Antibody Fv designs against sulfur reduction protein DsrE

The target is sulfur reduction protein DsrE from an endosymbiont of Galathealinum brachiosum.

Target sequence: MVLGLLLITNGYKEDVIGLIKAGLNKGHTVNVFMMDEGVFYCQDKDIVALNDSDKISMSLCDRSCHLRGITAEMIPQSITEGSQLQNAMMHNAADRIINI

Starting Fv, numbered sequentially along each chain: VH: QVQLQQSDAELVKPGASVKISCKASGYNFTNLTIHWAKQKPEQGLEWIGYIFPKNGKIKYNEKFKGKATLTADKSSSTAYMQLNSLTSEDSAVYFCKRHKGNHWGQGTTLTVSS VL: DIQMTQSPASLSVSVGETVTITCRASENIGYFLAWYQQKQGKSPQLLVYAADNLMDGVPSRFSGSGSGTQYSLKINSLQSEDFGSYYCQHHDFFTSTFGGGTRLEIK

Modelled complex:
Amino acid sequence: MVLGLLLITNGYKEDVIGLIKAGLNKGHTVNVFMMDEGVFYCQDKDIVALNDSDKISMSLCDRSCHLRGITAEMIPQSITEGSQLQNAMMHNAADRIINI
Amino acid sequence: QVQLQQSDAELVKPGASVKISCKASGYNFTNLTIHWAKQKPEQGLEWIGYIFPKNGKIKYNEKFKGKATLTADKSSSTAYMQLNSLTSEDSAVYFCKRHKGNHWGQGTTLTVSS
Amino acid sequence: DIQMTQSPASLSVSVGETVTITCRASENIGYFLAWYQQKQGKSPQLLVYAADNLMDGVPSRFSGSGSGTQYSLKINSLQSEDFGSYYCQHHDFFTSTFGGGTRLEIK
């Protein structure tokens, strides 16, 4: 199964970690896209550490980062800098989408 | 299928330089960092550094600054590590590894002998 | 620099026993902890990433645990193919440090 996580808000760190780990433990592919306030998760080392398997991908909205003062140097190299195109690609590939 | 193919074993004299290659296939080479590690016989692993092929960003373990030089060629999907001013302490197996998942090169044995 | 202290350095055990290998980080590294298995003459193989996430194809008798500065790899009901060397690794995309390793030998 391909699970998409659309992270729009900040402040739900434990729920985000729990959903990612649950998906990976069930053998699912997990695609994460961060936008709006959700881009701040790219600075959370516990969330970023989960991006270390072929079964997970993390990407974010470049514009959301720009508007919030997150520079390219502040983004871990393993997170894809993207746009709403990456979000649309996640929706098209996912069997199920969860918004947080 | 992701694969990292390293260059063949090298036998070199002290004071020389060597360049070890790591050719990547099965994924977009520019998207993920390539790390390098050293392992002396019957000893543990030491991290040397990484290169991010997308933009050429490099980070070295301080112990290896001046000893190792990391480069990447996007057109051939190949990462390189050059080792300079070789001594017997540089004799080891050297591995490349891609970030994310379990993708290691097979190792390149370097022997520095007079 | 973050330092990883791995123990024990070696361990002699029998098939069927349960083994725990530990790593201590010099500072809080969160989930930036991986475990590798290495057979003699081979590349290391990733067993566990993000402290407790098992790689696909790794038997369920392996488990990782811990957070902060204390981490463990547990092997329940050891099999003959589990003998070899084990390493913990901290990595945060900017730096990396391996533990000293644990040689797991048949008794």

All structures here are computed, so every effect on binding is a prediction from those models and none is a measurement.

The first design combines K to Y at position H:100 with N to R at position L:28 (H: and L: mark the binder's heavy and light chains, and residues without a prefix belong to the target). H:K100, in CDR-H3, lies against N51 and D52 and hydrogen bonds to N51 and the backbone of I56. L:N28, in CDR-L1, makes a backbone hydrogen bond with K45. Predicted binding is much weaker than for the starting Fv, which remains the current lead. No reliable bound arrangement emerges. A rigid ring probably cannot replace a flexible, positive lysine beside this acidic loop, and arginine may be repelled by K45, but the effects cannot be separated.

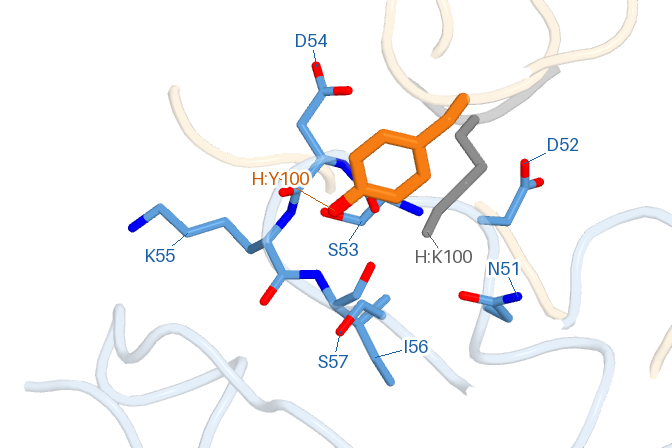
K to Y at H:100, overlaid on the earlier pose beside target residues N51 through S57, with the old side chain gray, the new one orange and the target blue. Only one of the repeated predictions is pictured each time, with dashes for its possible hydrogen bonds; a bond that most other predictions lack is treated as absent in the text.

The next design pairs Y to T at position H:50 with F to S at position L:93. H:Y50, in CDR-H2, hydrogen bonds to Q77, while L:F93, in CDR-L3, rests on V48 and P76. Predicted affinity rises, and the current lead now carries both mutations. H:T50 has no lasting contact with the target, and L:S93 only grazes Q77. Elsewhere, hydrogen bonds form from L:Y49 to S53, from the L:A50 backbone to K21 and from L:N53 to N25, while the backbone bonds of L:N28 to K45 and L:Y31 to D46 disappear. Removing bulk near Q77 may let the Fv settle with CDR-L2 closer to the target, though neither mutation can be credited alone.

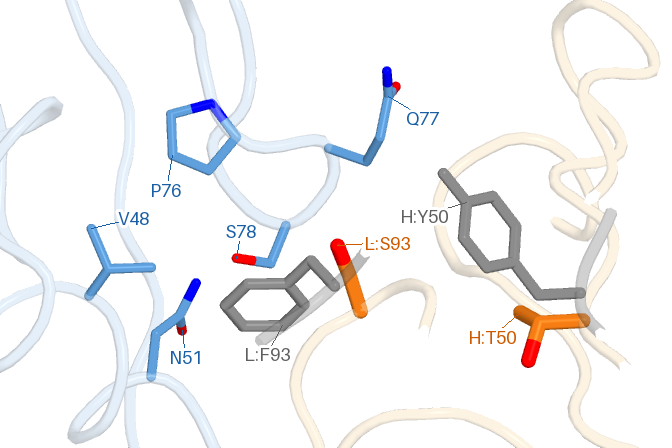
F to S at L:93 and Y to T at H:50, with target residues V48, N51, P76, Q77 and S78.

In CDR-L1, the following mutation is F to Y at position L:32, where the phenylalanine sits against K45, V48 and A49. It is predicted to stabilize the complex and joins the current lead. L:Y32 still covers K45 and A49, no longer packs against V48, and hydrogen bonds to the K45 backbone. The likely benefit is that the hydroxyl finds a polar partner while the ring keeps its shape.

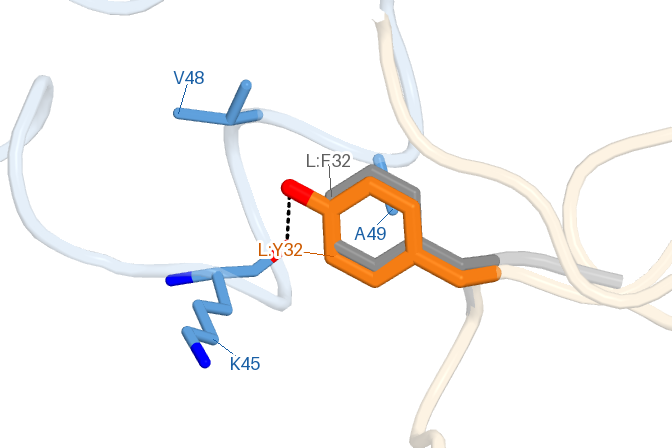
F to Y at L:32, with target residues K45, V48 and A49.

The same site then takes Y to W at position L:32, replacing the ring that lies on K45 and A49 and bonds to the K45 backbone. The modelled interaction gets much weaker, so tyrosine stays. The model cannot place this Fv on the target with confidence. Tryptophan lacks the hydroxyl and is probably too broad for a space that accepts a single six-membered ring.

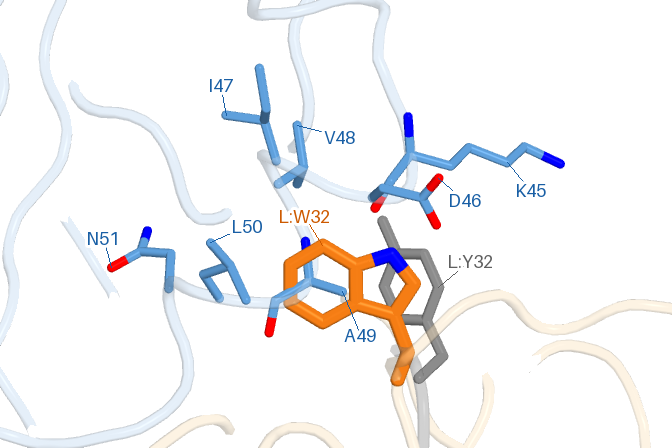
Y to W at L:32, superimposed on the earlier pose, with target residues K45 through N51.

Another design tests G to A at position H:101. This CDR-H3 glycine makes a backbone-to-backbone hydrogen bond with D52. Predicted affinity falls sharply and the current lead is unchanged. No dependable complex is found, although only a methyl group has been added. There may be no room for a side chain, or the loop may need a backbone conformation that glycine adopts most easily.

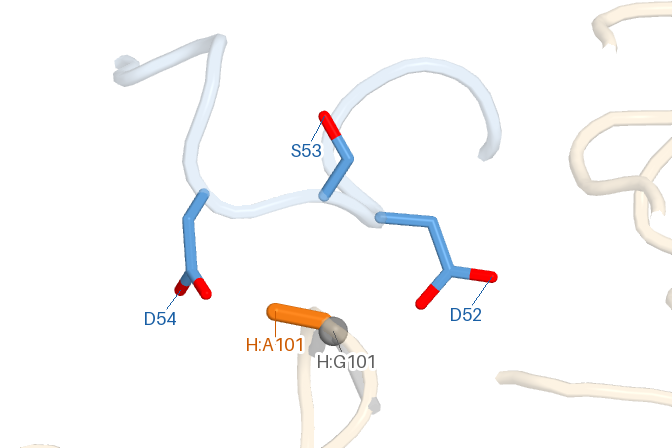
G to A at H:101, placed on the earlier pose, with target residues D52, S53 and D54.

In CDR-H2, F to L at position H:52 changes a residue that packs against Q77. The mutation is predicted to destabilize the complex greatly and is dropped. The binding geometry is left uncertain. Leucine is also hydrophobic, so the result suggests that the size or flat face of the ring matters, perhaps as a surface for the glutamine to lie on.

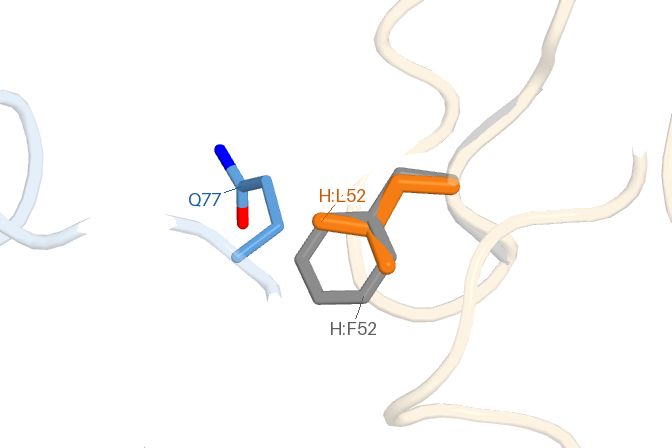
F to L at H:52, overlaid on the earlier pose, with target residue Q77.

Next comes N to T at position H:31, a CDR-H1 residue that just brushes Q77. Predicted binding is essentially unchanged, and the current lead keeps asparagine. H:T31 makes the same marginal contact. Exchanging small polar residues at the rim of the interface probably gives little to gain or lose.

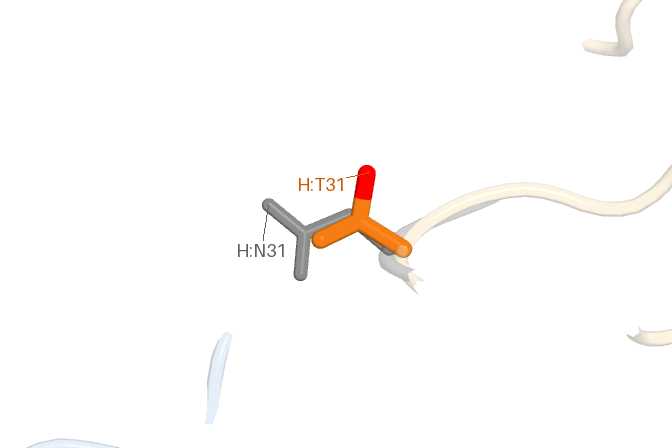
N to T at H:31, with no target residue near enough to be drawn.

S to F at position L:93 restores the starting residue at a site where, in the current lead, serine rests against Q77. The modelled interaction gets stronger, and this design becomes the current lead. L:F93 now packs on Q77 and S78, rather than its original partners V48 and P76. H:N55 gains a hydrogen bond to Q77, and L:H91 now packs against D52. The ring probably covers this loop better than serine can. This also suggests that the earlier paired gain came from H:T50, although L:Y32 has entered since and the threonine is never tested alone.

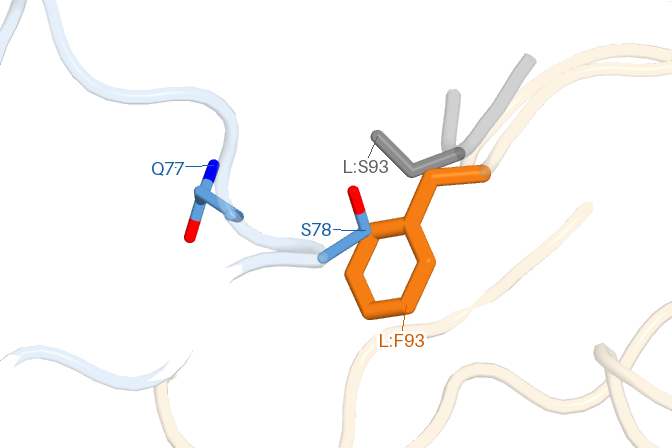
S to F at L:93, with target residues Q77 and S78.

The following design has G to K at position H:101, at the glycine whose backbone bonds to that of D52. Predicted binding is far weaker, and glycine is retained. H:K101 makes only glancing contact with D52, and the backbone bond is gone. H:H103 stops packing on D54, and L:H91 loses its hydrogen bond and packing with D52. A positive charge might seem suited to these aspartates, but, as with alanine, having a side chain at all appears to disturb the close fit.

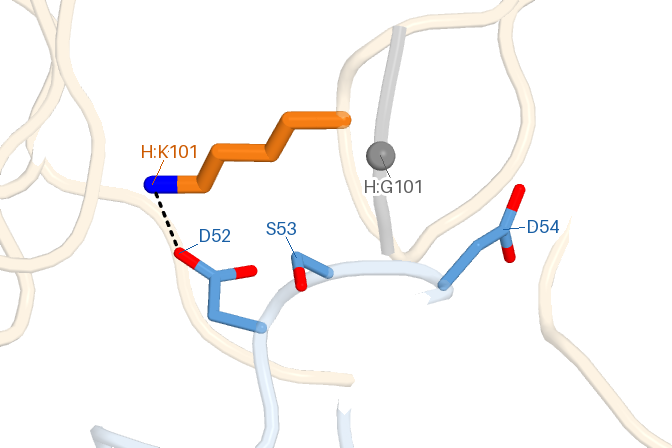
G to K at H:101, with target residues D52, S53 and D54.

F to G at position H:52 is then combined with G to S at position L:30. H:F52 lies against Q77, and L:G30, in CDR-L1, barely reaches D46. Predicted affinity falls a long way, so neither mutation is kept. H:G52 makes no persistent contact, and L:S30 only skims K45, D46 and A49. Also lost are the H:N55 bond to Q77, the packing of L:Y31 on I17 and the L:A50 backbone bond to K21. Removing the ring is a plausible cause, given the leucine result, but the serine may contribute.

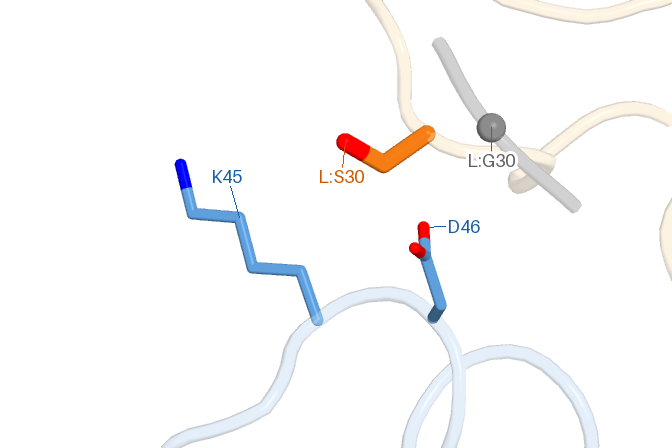
G to S at L:30, with target residues K45 and D46.

At the base of CDR-H3, R to S at position H:98 replaces the arginine that forms a salt bridge with D54. The modelled interaction gets far weaker, and the current lead stands. No trustworthy pose is obtained. Serine is short and neutral, so it probably leaves D54 without its charged partner.

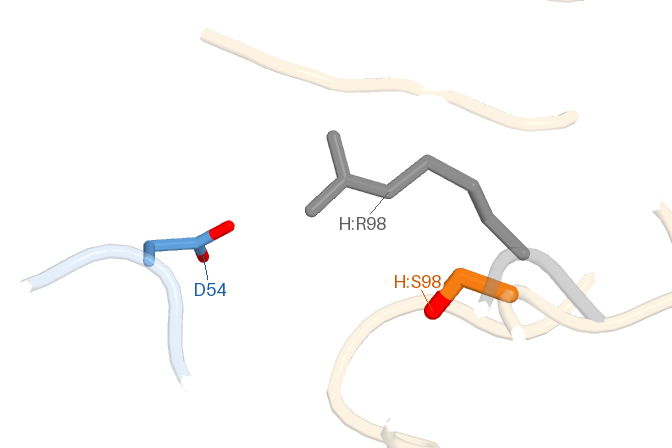
R to S at H:98, superimposed on the earlier pose, with target residue D54.

R to Y at position H:98 puts a large aromatic residue in place of the same salt-bridging arginine. This is predicted to destabilize the complex severely, and arginine stays. Again the Fv has no well-defined placement. Tyrosine offers bulk and a hydrogen bond donor, so the two substitutions together point to positive charge with enough reach as the likely requirement opposite D54.

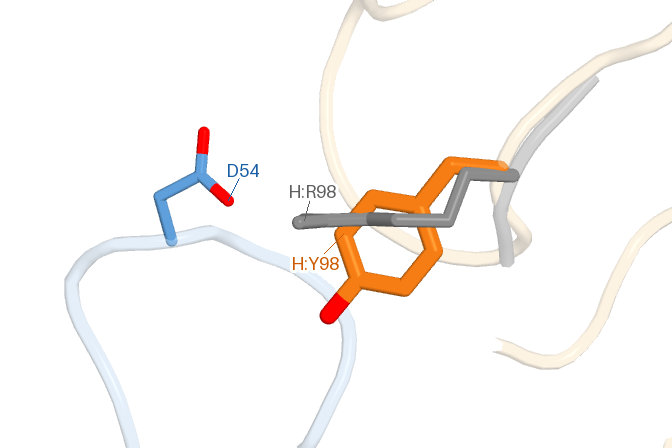
R to Y at H:98, placed on the earlier pose, with target residue D54.

Another design joins G to N at position H:101 with Y to D at position L:31. H:G101 supplies the backbone bond to D52, and L:Y31, in CDR-L1, spreads across I17, K21, D46 and L50. Predicted binding is much weaker and both mutations are discarded. The model gives no convincing complex. The other H:101 substitutions suggest that asparagine could be enough to explain this. Aspartate at L:31 would also strip cover from I17 and L50 and put negative charge near D46, but its share is unknown.

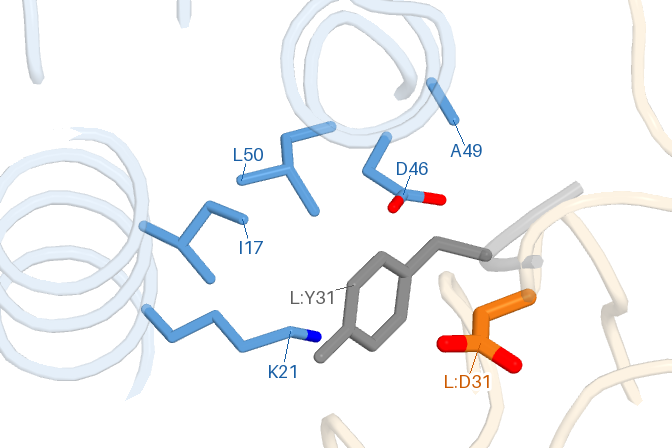
Y to D at L:31, overlaid on the earlier pose, with target residues I17, K21, D46, A49 and L50.

In CDR-L3, F to N at position L:93 exchanges the ring lying on Q77 and S78 for a small amide. Predicted affinity falls, and the current lead keeps phenylalanine. L:N93 packs on Q77 and hydrogen bonds to the side chain and backbone of S78, which H:L32 now touches as well. However, the H:N55 bond to Q77, the L:Y32 bond to the K45 backbone and the packing of L:H91 on D52 all disappear. The new local bonds seem not to repay a poorer fit elsewhere.

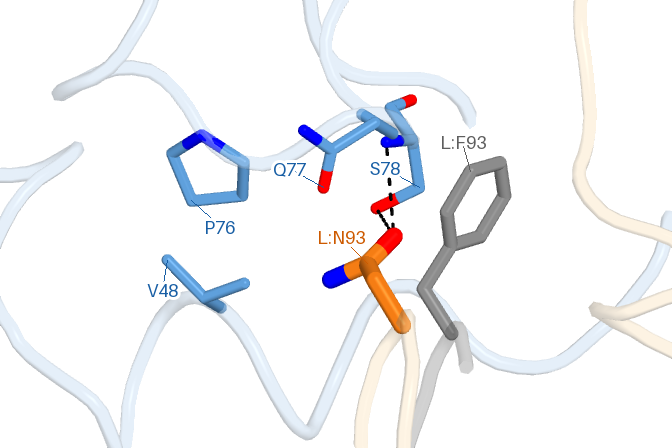
F to N at L:93, with target residues V48, P76, Q77 and S78.

G to N at position L:30 is next paired with F to Y at position L:93. L:G30 sits at the edge of contact with D46, and L:F93 covers Q77 and S78. The modelled interaction gets much weaker, leaving the current lead in place. No confident binding mode is found, so there are no new contacts to explain why. Asparagine might crowd the helix at D46, or the added hydroxyl might not fit at Q77 and S78, and this design cannot distinguish the two.

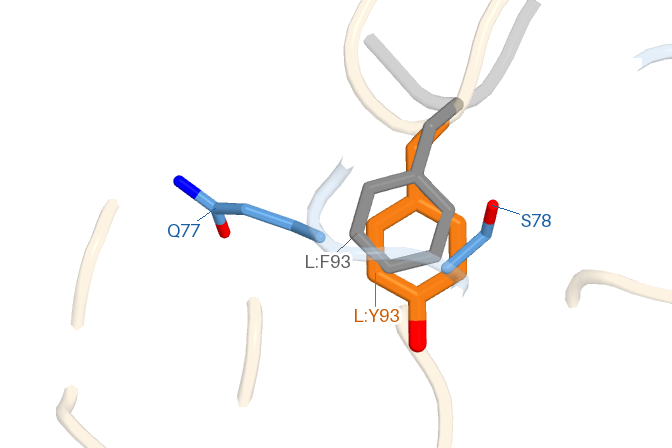
F to Y at L:93, overlaid on the earlier pose, with target residues Q77 and S78.

The best design overall is the one made by restoring L:F93. It differs from the start only by Y to T at position H:50 and F to Y at position L:32. Its interface is modelled with confidence, and its predicted binding is far stronger than that of the starting Fv.

Final Fv: VH: QVQLQQSDAELVKPGASVKISCKASGYNFTNLTIHWAKQKPEQGLEWIGTIFPKNGKIKYNEKFKGKATLTADKSSSTAYMQLNSLTSEDSAVYFCKRHKGNHWGQGTTLTVSS VL: DIQMTQSPASLSVSVGETVTITCRASENIGYYLAWYQQKQGKSPQLLVYAADNLMDGVPSRFSGSGSGTQYSLKINSLQSEDFGSYYCQHHDFFTSTFGGGTRLEIK

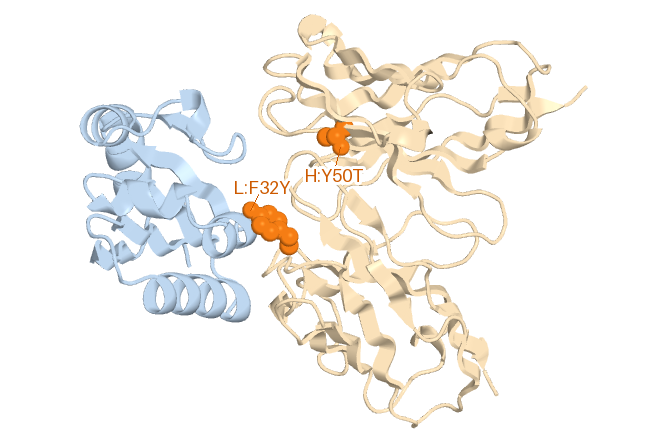
The whole final complex, with the target pale blue, the binder pale orange and the side chains that differ from the start as orange spheres.

The predictions favor a binder that meets the target's acidic N51 to D54 loop with long positive side chains and a close backbone approach. That means arginine at H:98 for D54 and glycine at H:101 for D52, and probably lysine at H:100 for N51 and the I56 backbone. H:H103 and L:H91 add hydrogen bonds to the same aspartates, though neither is varied.

Around this polar center, the models favor aromatic rings of the right size: tyrosine at L:32 against K45 and A49, phenylalanine at H:52 against Q77, and phenylalanine at L:93 against Q77 and S78. The smaller threonine appears preferable to tyrosine at H:50. L:Y31 covers I17 and L50, while L:D52 and L:D56 pair with K21 and K55, and L:N53 bonds to K21 and N25, although none of these is tested alone.

The predictions argue against adding a side chain at H:101, removing the charge at H:98, enlarging L:32 to tryptophan, losing the ring at H:52, or trading L:F93 for a small polar residue, even one that makes new hydrogen bonds. Glycine is the cautious choice at L:30, where substitutions appear only alongside other mutations.